# Side-chain replacements in a minibinder against ribulose-phosphate 3-epimerase

Target, a ribulose-phosphate 3-epimerase from Bacillota: MEILPSLFNSDILNLQSELAFMESQGIKTIHIDMMDGNFVPNISFGPDQLREIKKNTAMKIDVHMMVQHPEKLIDLLADAGVDMISFHYEATPHPHEIIRLIKAKNIKVGVALSPATLPEVLTYLLDDLDFILLMSINPGFWHQDFIPTIYQKIEQTKALIGERNILIEIDGRMNVERIQKAAEKGADLFVVGSNLFSGDKEKNINALQSLAGGK

Starting minibinder, 67 residues: DYEELERLSPPDSPFARFMRAYKRYYAAKANGADDATLEAAYDEMMDAQMPASQDPFYQYMKELLSR

Predicted complex (target, then binder):
Amino acid sequence: MEILPSLFNSDILNLQSELAFMESQGIKTIHIDMMDGNFVPNISFGPDQLREIKKNTAMKIDVHMMVQHPEKLIDLLADAGVDMISFHYEATPHPHEIIRLIKAKNIKVGVALSPATLPEVLTYLLDDLDFILLMSINPGFWHQDFIPTIYQKIEQTKALIGERNILIEIDGRMNVERIQKAAEKGADLFVVGSNLFSGDKEKNINALQSLAGGK
Amino acid sequence: DYEELERLSPPDSPFARFMRAYKRYYAAKANGADDATLEAAYDEMMDAQMPASQDPFYQYMKELLSR
């Protein structure tokens, strides 16, 4: 399993020191949310900011696109040097084409599912995916509570994947207890925000990294 | 730089509210506040951070100041 810190939850006015901190703690990949104000009601990181972040870190970049028309950004993200891209199934009638475009850039491709979306929508996409992002909160909204049906969805998704080499990523109010439970169900990658960056982040990241190391 | 932008912003703008919550959280952290106080202040800052990123005045001034 691997912990993916959410950069939005860091000290966004001091990103260079936050990136250096995460590298010093052995973090290999950071998670970056892109919101466009159309698919979700909020706006955050865009391609220009991603280019600047990539210049200042050796860590891999996992981009979660919460945008309408994700195809319009693939070239810009590829030029920015991103390593993983997920986009929402619900954002496009053409998910197969978007997967094809991302794969053509030699970028790891994932499809993100909002809480209400059944994993079976991926049935004819599985052979083309590197990972699946399951949301345990409603994406892009404020004050989102953890949605505990995620554990059932992880099990369903793992069964659907079968023997394929596809990782399951979870995003939404993950903490130590929820990560352990989700990992037992078959999840591999865990986006962590406030449970890392709030309060004593050195203590918090040590606790989270202990899960990845198995103790 | 962000201090200057705060001074130029309307006092009840989303960015100005974020800057006040940001300062409260990091002051509390520097002063060794207990976990409950830090968590509440962090949550207030995060609640203010999303609207601040969408503040038209902030976006305009950030672009102007950074080129």

The site consisted largely of target loops. Binder helices 1 and 2 covered the target's Asp11, Ile12 and Leu13, with helix 2 also reaching Gly199. Helix 3 and the following loop lay across the target's Phe8 and Asn9, Ser194 and Ser198, Trp142 and His143, and Pro41 to Ile43. All structures and binding effects described here were computed, not measured. The starting design served as the first lead.

## 1. Positions 29 and 46

The first variant had asparagine in place of Lys29, which hydrogen-bonded to the target's Gly199 backbone, and leucine in place of Met46, which rested against target Phe8 and Asn9. Relative to the current lead, the pair made a poorer predicted binder. No reliable complex emerged, and a lost hydrogen bond could not be distinguished from a poorly fitting branched leucine.

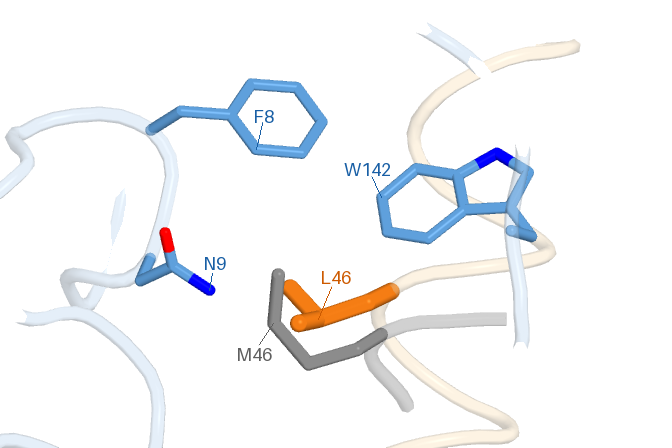
Leucine (orange) in place of Met46 (gray), with target Phe8, Asn9 and Trp142 in blue. Each close-up shows one of several predicted models, with close polar atoms joined by dashes; the discussion ignores those that don't recur across predictions.

## 2. Position 42

Phenylalanine was put in place of Tyr42, which hydrogen-bonded to target Asn9 and lay against Ser194 and Ser198. Set against the current lead, the variant was indistinguishable in predicted binding. The ring lost its bonds to Asn9 but kept both serines and added target Phe197, suggesting that packing mattered more than the hydroxyl.

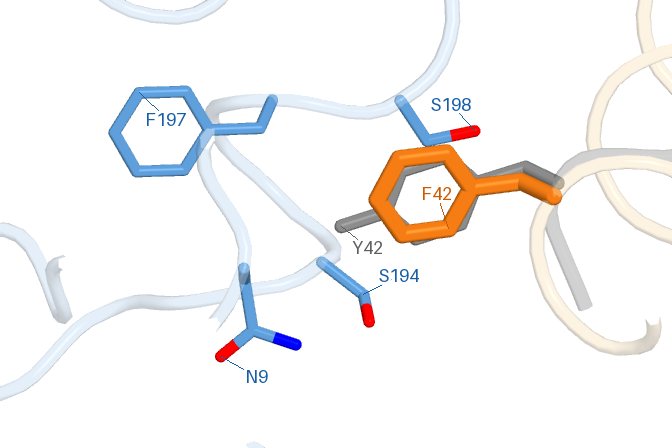
Phenylalanine in place of Tyr42, with target Asn9, Ser194, Phe197 and Ser198.

## 3. Position 54

Asparagine stood in place of Gln54, a loop residue that hydrogen-bonded to target Asn42 and the Pro41 backbone and touched Ile43. This probably made no difference to modelled binding. The shorter amide kept only the Ile43 contact, so those hydrogen bonds appeared dispensable.

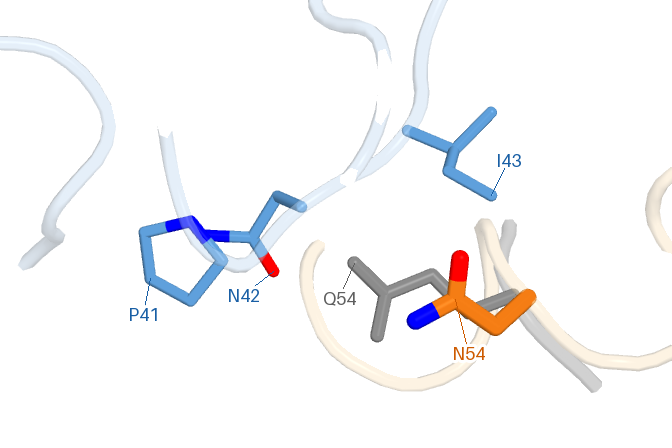
Asparagine in place of Gln54, with target Pro41, Asn42 and Ile43.

## 4. Position 22

Helix 2 received glutamine in place of Tyr22, which hydrogen-bonded to target Asp11 and Asn14 and packed against Asp11 and Leu13. Predicted affinity was greatly diminished versus the current lead. The binder could not be placed with confidence. Glutamine can form hydrogen bonds, so the missing aromatic ring was the likelier cause.

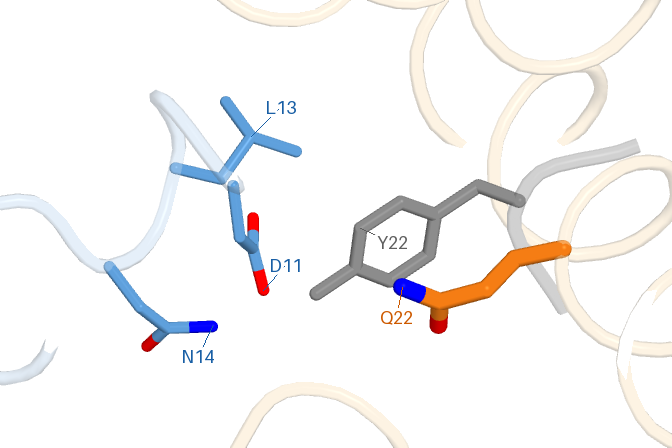
Glutamine in place of Tyr22, with target Asp11, Leu13 and Asn14.

## 5. Position 47

Helix 3 received methionine in place of Asp47, which touched and hydrogen-bonded to target His143. Relative to the current lead, this made an equivalent binder in the predictions. Methionine lay against target Trp142 and His143, perhaps trading a polar interaction for packing of similar worth.

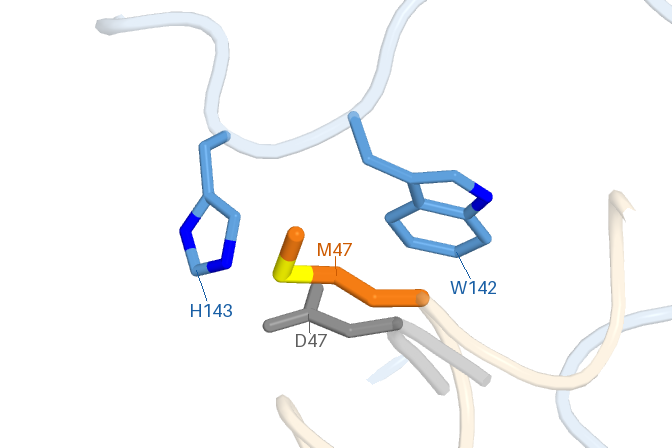
Methionine in place of Asp47, with target Trp142 and His143.

## 6. Position 39

This variant carried phenylalanine in place of Glu39, which grazed target Ser198 from helix 3. Its computed binding could not be distinguished from the current lead's. The ring settled against Ser198, while binder Ser53 lost its hydrogen bond to the target's Ile43 backbone. A small polar serine presumably offered the ring little surface to bury.

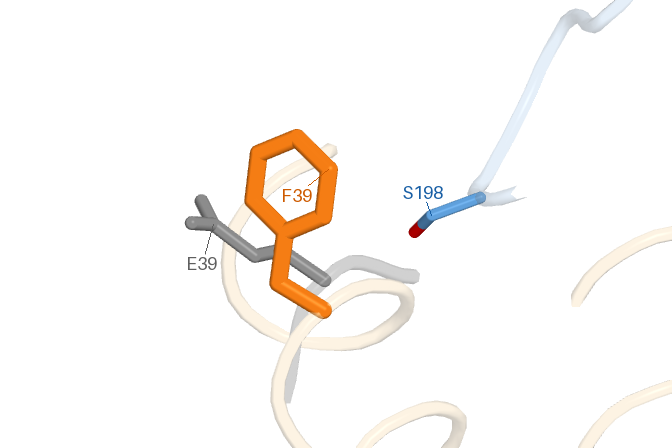
Phenylalanine in place of Glu39, with target Ser198.

## 7. Positions 38 and 51

Phenylalanine in place of Leu38, which skimmed target Gly199, was combined with tyrosine in place of Pro51, which lay against target Trp142. The pair was predicted to impair binding. Phe38 packed against Gly199, but Tyr51 found no stable partner. Binder Tyr26 gained a hydrogen bond to target Asp11, while binder Lys29 and Ser53 lost theirs to the target backbone, possibly because the added bulk unsettled the fit.

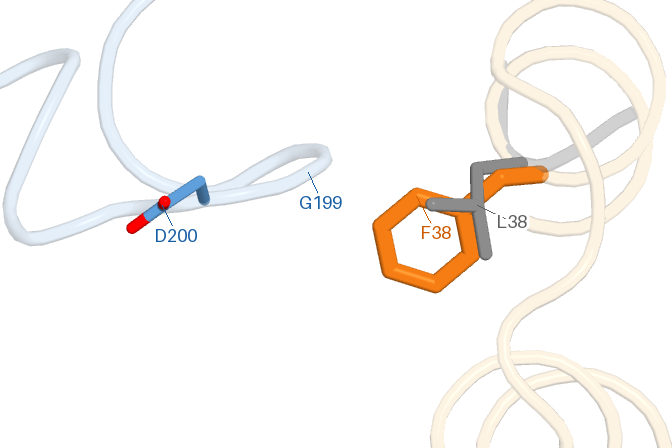
Phenylalanine in place of Leu38, with target Gly199 and Asp200.

## 8. Positions 25 and 39

Leucine went in place of Tyr25, which hydrogen-bonded to the target's Gly199 backbone, and arginine in place of Glu39, at the edge of target Ser198. Computed affinity fell far below that of the current lead. No dependable pose was found. Leucine's side chain cannot form that bond, although the charge reversal may also have contributed.

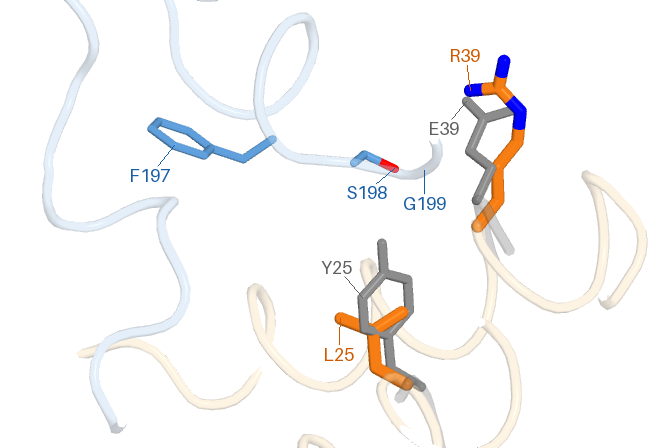
Leucine in place of Tyr25 and arginine in place of Glu39, laid onto the earlier pose, with target Phe197, Ser198 and Gly199.

## 9. Positions 62 and 66

Helix 4 received leucine in place of Lys62, which brushed target Gln49, and threonine in place of Ser66, which had no consistent contact. Relative to the current lead, still the starting design, these made a better predicted binder, and both were carried forward. Leu62 packed against target Ile12, Phe45 and Gln49, Thr66 met that same glutamine, and binder Leu65 reached target Leu13. Covering this largely hydrophobic patch probably explained the pair's gain.

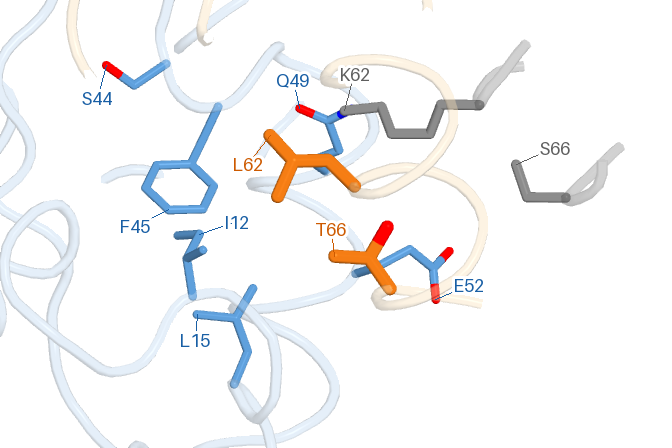
Leucine in place of Lys62 and threonine in place of Ser66, with the old binder laid onto the new pose beside target Ile12, Phe45 and Gln49.

## 10. Positions 18, 47 and 62

The variant combined asparagine in place of Phe18, phenylalanine in place of Asp47 and valine in place of Leu62. On the target, the old residues touched Ile12, His143 and the Ile12–Phe45–Gln49 patch, respectively. Set against the current lead, its predicted binding was far inferior. No convincing complex formed. Reduced hydrophobic cover over Ile12 was a plausible cause, but no replacement was isolated.

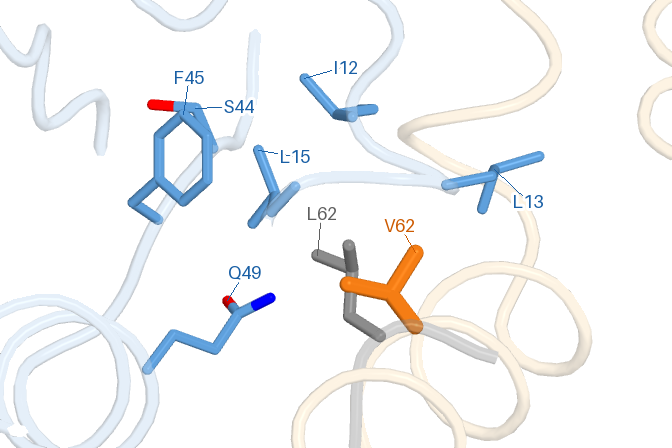
Valine in place of Leu62, with target Ile12, Phe45 and Gln49.

## 11. Position 58

Leucine stood in place of Tyr58, which lightly touched target Phe8 and Ile12 from helix 4. The replacement probably impaired binding, as modelled. Leu58 packed against Ile12 and helix 3 gained contacts, but binder Leu62 lost target Ile12 and binder Thr66 lost target Gln49. The tyrosine may have helped to position helix 4.

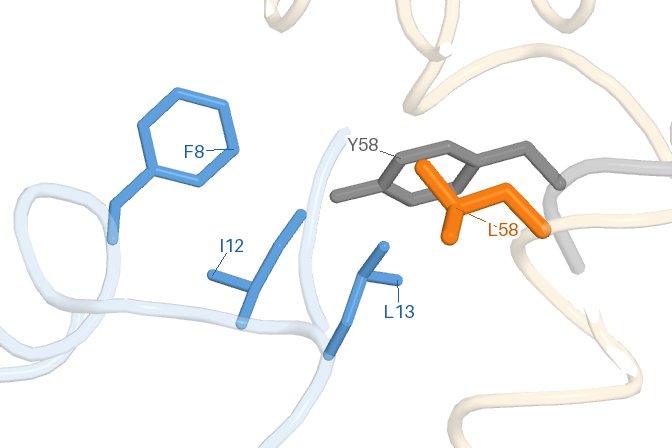
Leucine in place of Tyr58, with target Phe8, Ile12 and Leu13.

## 12. Position 18

Helix 2 received leucine in place of Phe18, which rested on target Ile12. Expected affinity was sharply diminished versus the current lead. No reliable pose remained. Hydrophobicity alone seemed insufficient, and the ring's size and shape may have been needed to reach Ile12 or support the binder's fold.

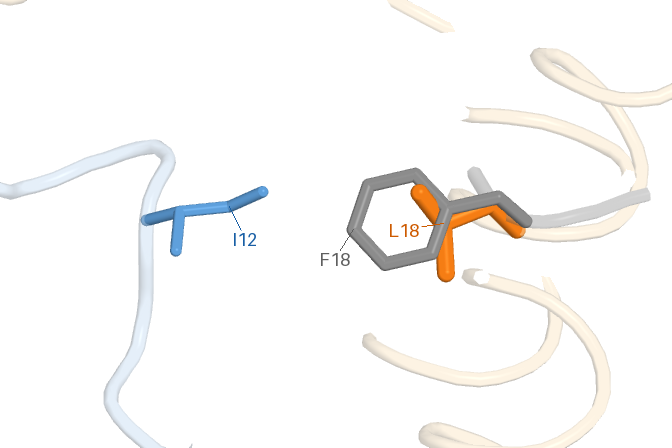
Leucine in place of Phe18, with target Ile12.

## 13. Positions 22, 53 and 65

Histidine in place of Tyr22 accompanied threonine in place of Ser53 and alanine in place of Leu65. The tyrosine had engaged target Asp11 and Leu13, the serine had grazed target Phe8, and the leucine had touched Leu13. Together the replacements made a better predicted binder than the current lead, and all were kept.

His22 preserved the Asp11 hydrogen bond and Leu13 packing, consistent with a need for a polar ring. Thr53 packed against target Phe8 and Ile43, plausibly helped by its extra methyl group, and bonded to the Ile43 backbone. Ala65 made only glancing contacts, while binder Met61 and Thr66 reached target Ile12 and Ile53, respectively. No single replacement could be credited.

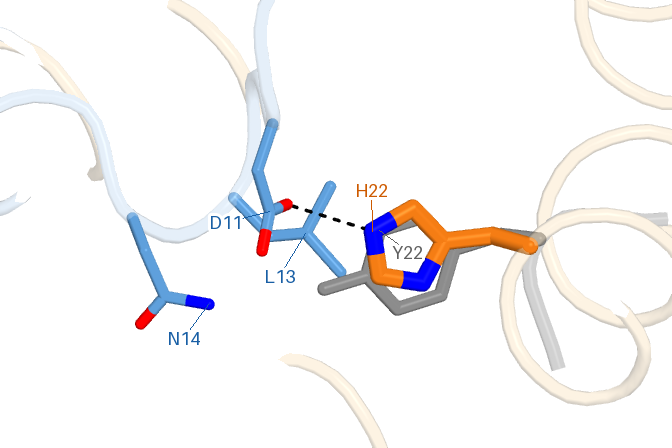
Histidine in place of Tyr22, with target Asp11, Leu13 and Asn14.

## 14. Position 51

Glycine went in place of Pro51, which by now only brushed target Asn42. Set against the current lead, the variant showed superior predicted binding and succeeded it. Gly51 scarcely met target Trp142, binder Gln49 regained target Ile12, and binder Gln59 lost a bond to the target's Ile43 backbone. These contacts explained little, but removing proline may have relaxed helix 3 without adding tyrosine's bulk.

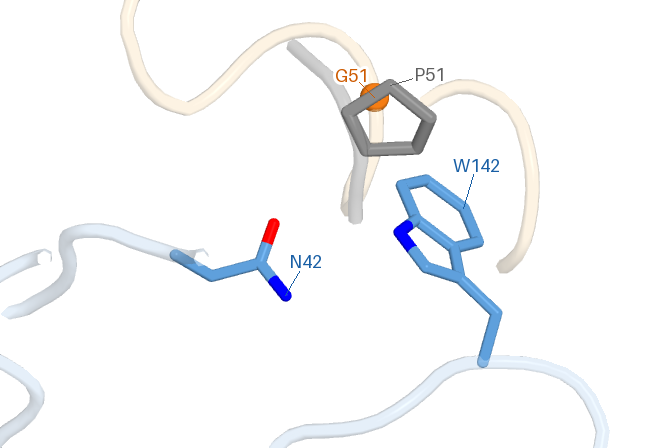
Glycine in place of Pro51, with target Asn42 and Trp142.

## 15. Positions 29 and 42

Leucine in place of Lys29 was paired with tryptophan in place of Tyr42. The old residues bonded to the target backbone at Gly199 and Asn9, respectively, and the tyrosine also covered target Ser194, Phe197 and Ser198. The pair was expected to impair binding severely. The binder shifted, with Trp42 meeting target Glu90, Thr92 and Pro93, and Leu29 grazing target His96. An oversized ring, the lost lysine bond or both may have displaced it.

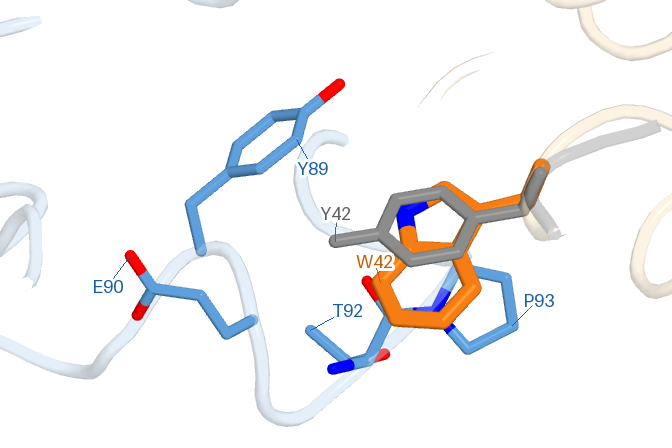
Tryptophan in place of Tyr42, with the old binder laid onto the new pose beside target Glu90, Thr92 and Pro93.

## 16. Positions 8 and 50

Arginine went in place of Leu8, a helix 1 residue without lasting target contact, and tyrosine in place of Met50, which touched target Phe8, Met35, Asn42 and Trp142. Predicted affinity was retained from the current lead, which stayed unchanged. Arg8 remained unengaged, Tyr50 lay against target Phe8, Phe141 and Trp142, and binder Asp43 bonded to Trp142. The new contacts apparently offset those lost.

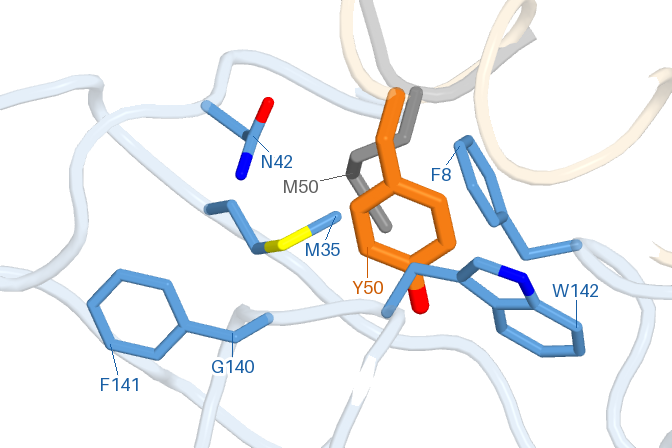
Tyrosine in place of Met50, with target Phe8, Met35, Phe141 and Trp142.

## 17. Positions 18, 39 and 42

This variant had tyrosine in place of Phe18, arginine in place of Glu39 and phenylalanine in place of Tyr42. On the target, the first had touched Ile12, the second had skimmed Ser198, and the third had engaged Asn9, Ser194, Phe197 and Ser198. Relative to the current lead, the combination made a far poorer predicted binder. No trustworthy pose emerged. Since Phe42 alone had been tolerated earlier, suspicion fell on the added hydroxyl at 18 or on Arg39.

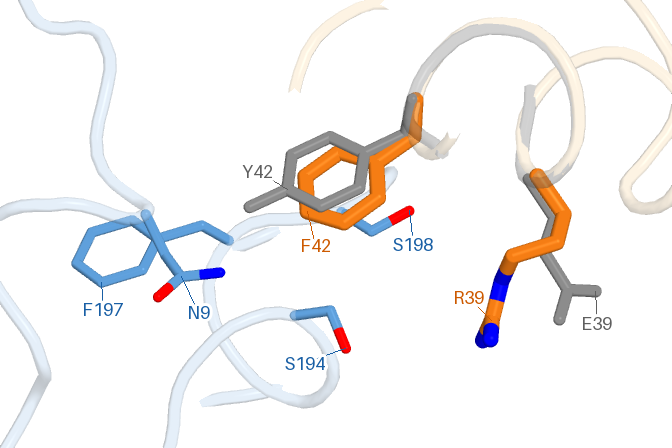
Phenylalanine in place of Tyr42 and arginine in place of Glu39, laid onto the earlier pose, with target Asn9, Ser194, Phe197 and Ser198.

## The final design and what the predictions favored

The best design overall was variant 14: DYEELERLSPPDSPFARFMRAHKRYYAAKANGADDATLEAAYDEMMDAQMGATQDPFYQYMLELATR

It carried His22, Gly51, Thr53, Leu62, Ala65 and Thr66, and was predicted to bind far better than the starting design, through a confidently modelled interface.

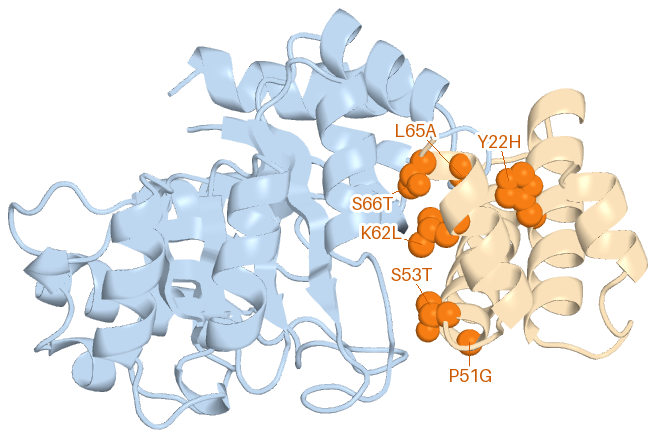
The final complex, with the target pale blue, the binder pale orange and side chains that differ from the start as orange spheres.

The predictions favored hydrophobic cover over the target's Ile12, Leu13 and Phe45. On the binder, this meant phenylalanine at 18, leucine at 62 alongside Met61 and Thr66, a supporting tyrosine at 58, and a ring at 22 able to hydrogen-bond to target Asp11. Around target Phe8, Ile43 and Trp142, they favored methionine or tyrosine at binder position 50, glycine at 51 and, within a combined replacement, threonine at 53. Binder position 42 accepted tyrosine or phenylalanine, and the hydrogen bonds from 47 and 54 appeared expendable.

The clearest replacements to avoid were those removing the rings at binder positions 18, 22 and 58. On the weaker evidence of combined replacements, the predictions also disfavored arginine at 39, tryptophan at 42, and giving up the hydrogen bonds from binder Tyr25 and Lys29 to the target's Gly199 backbone.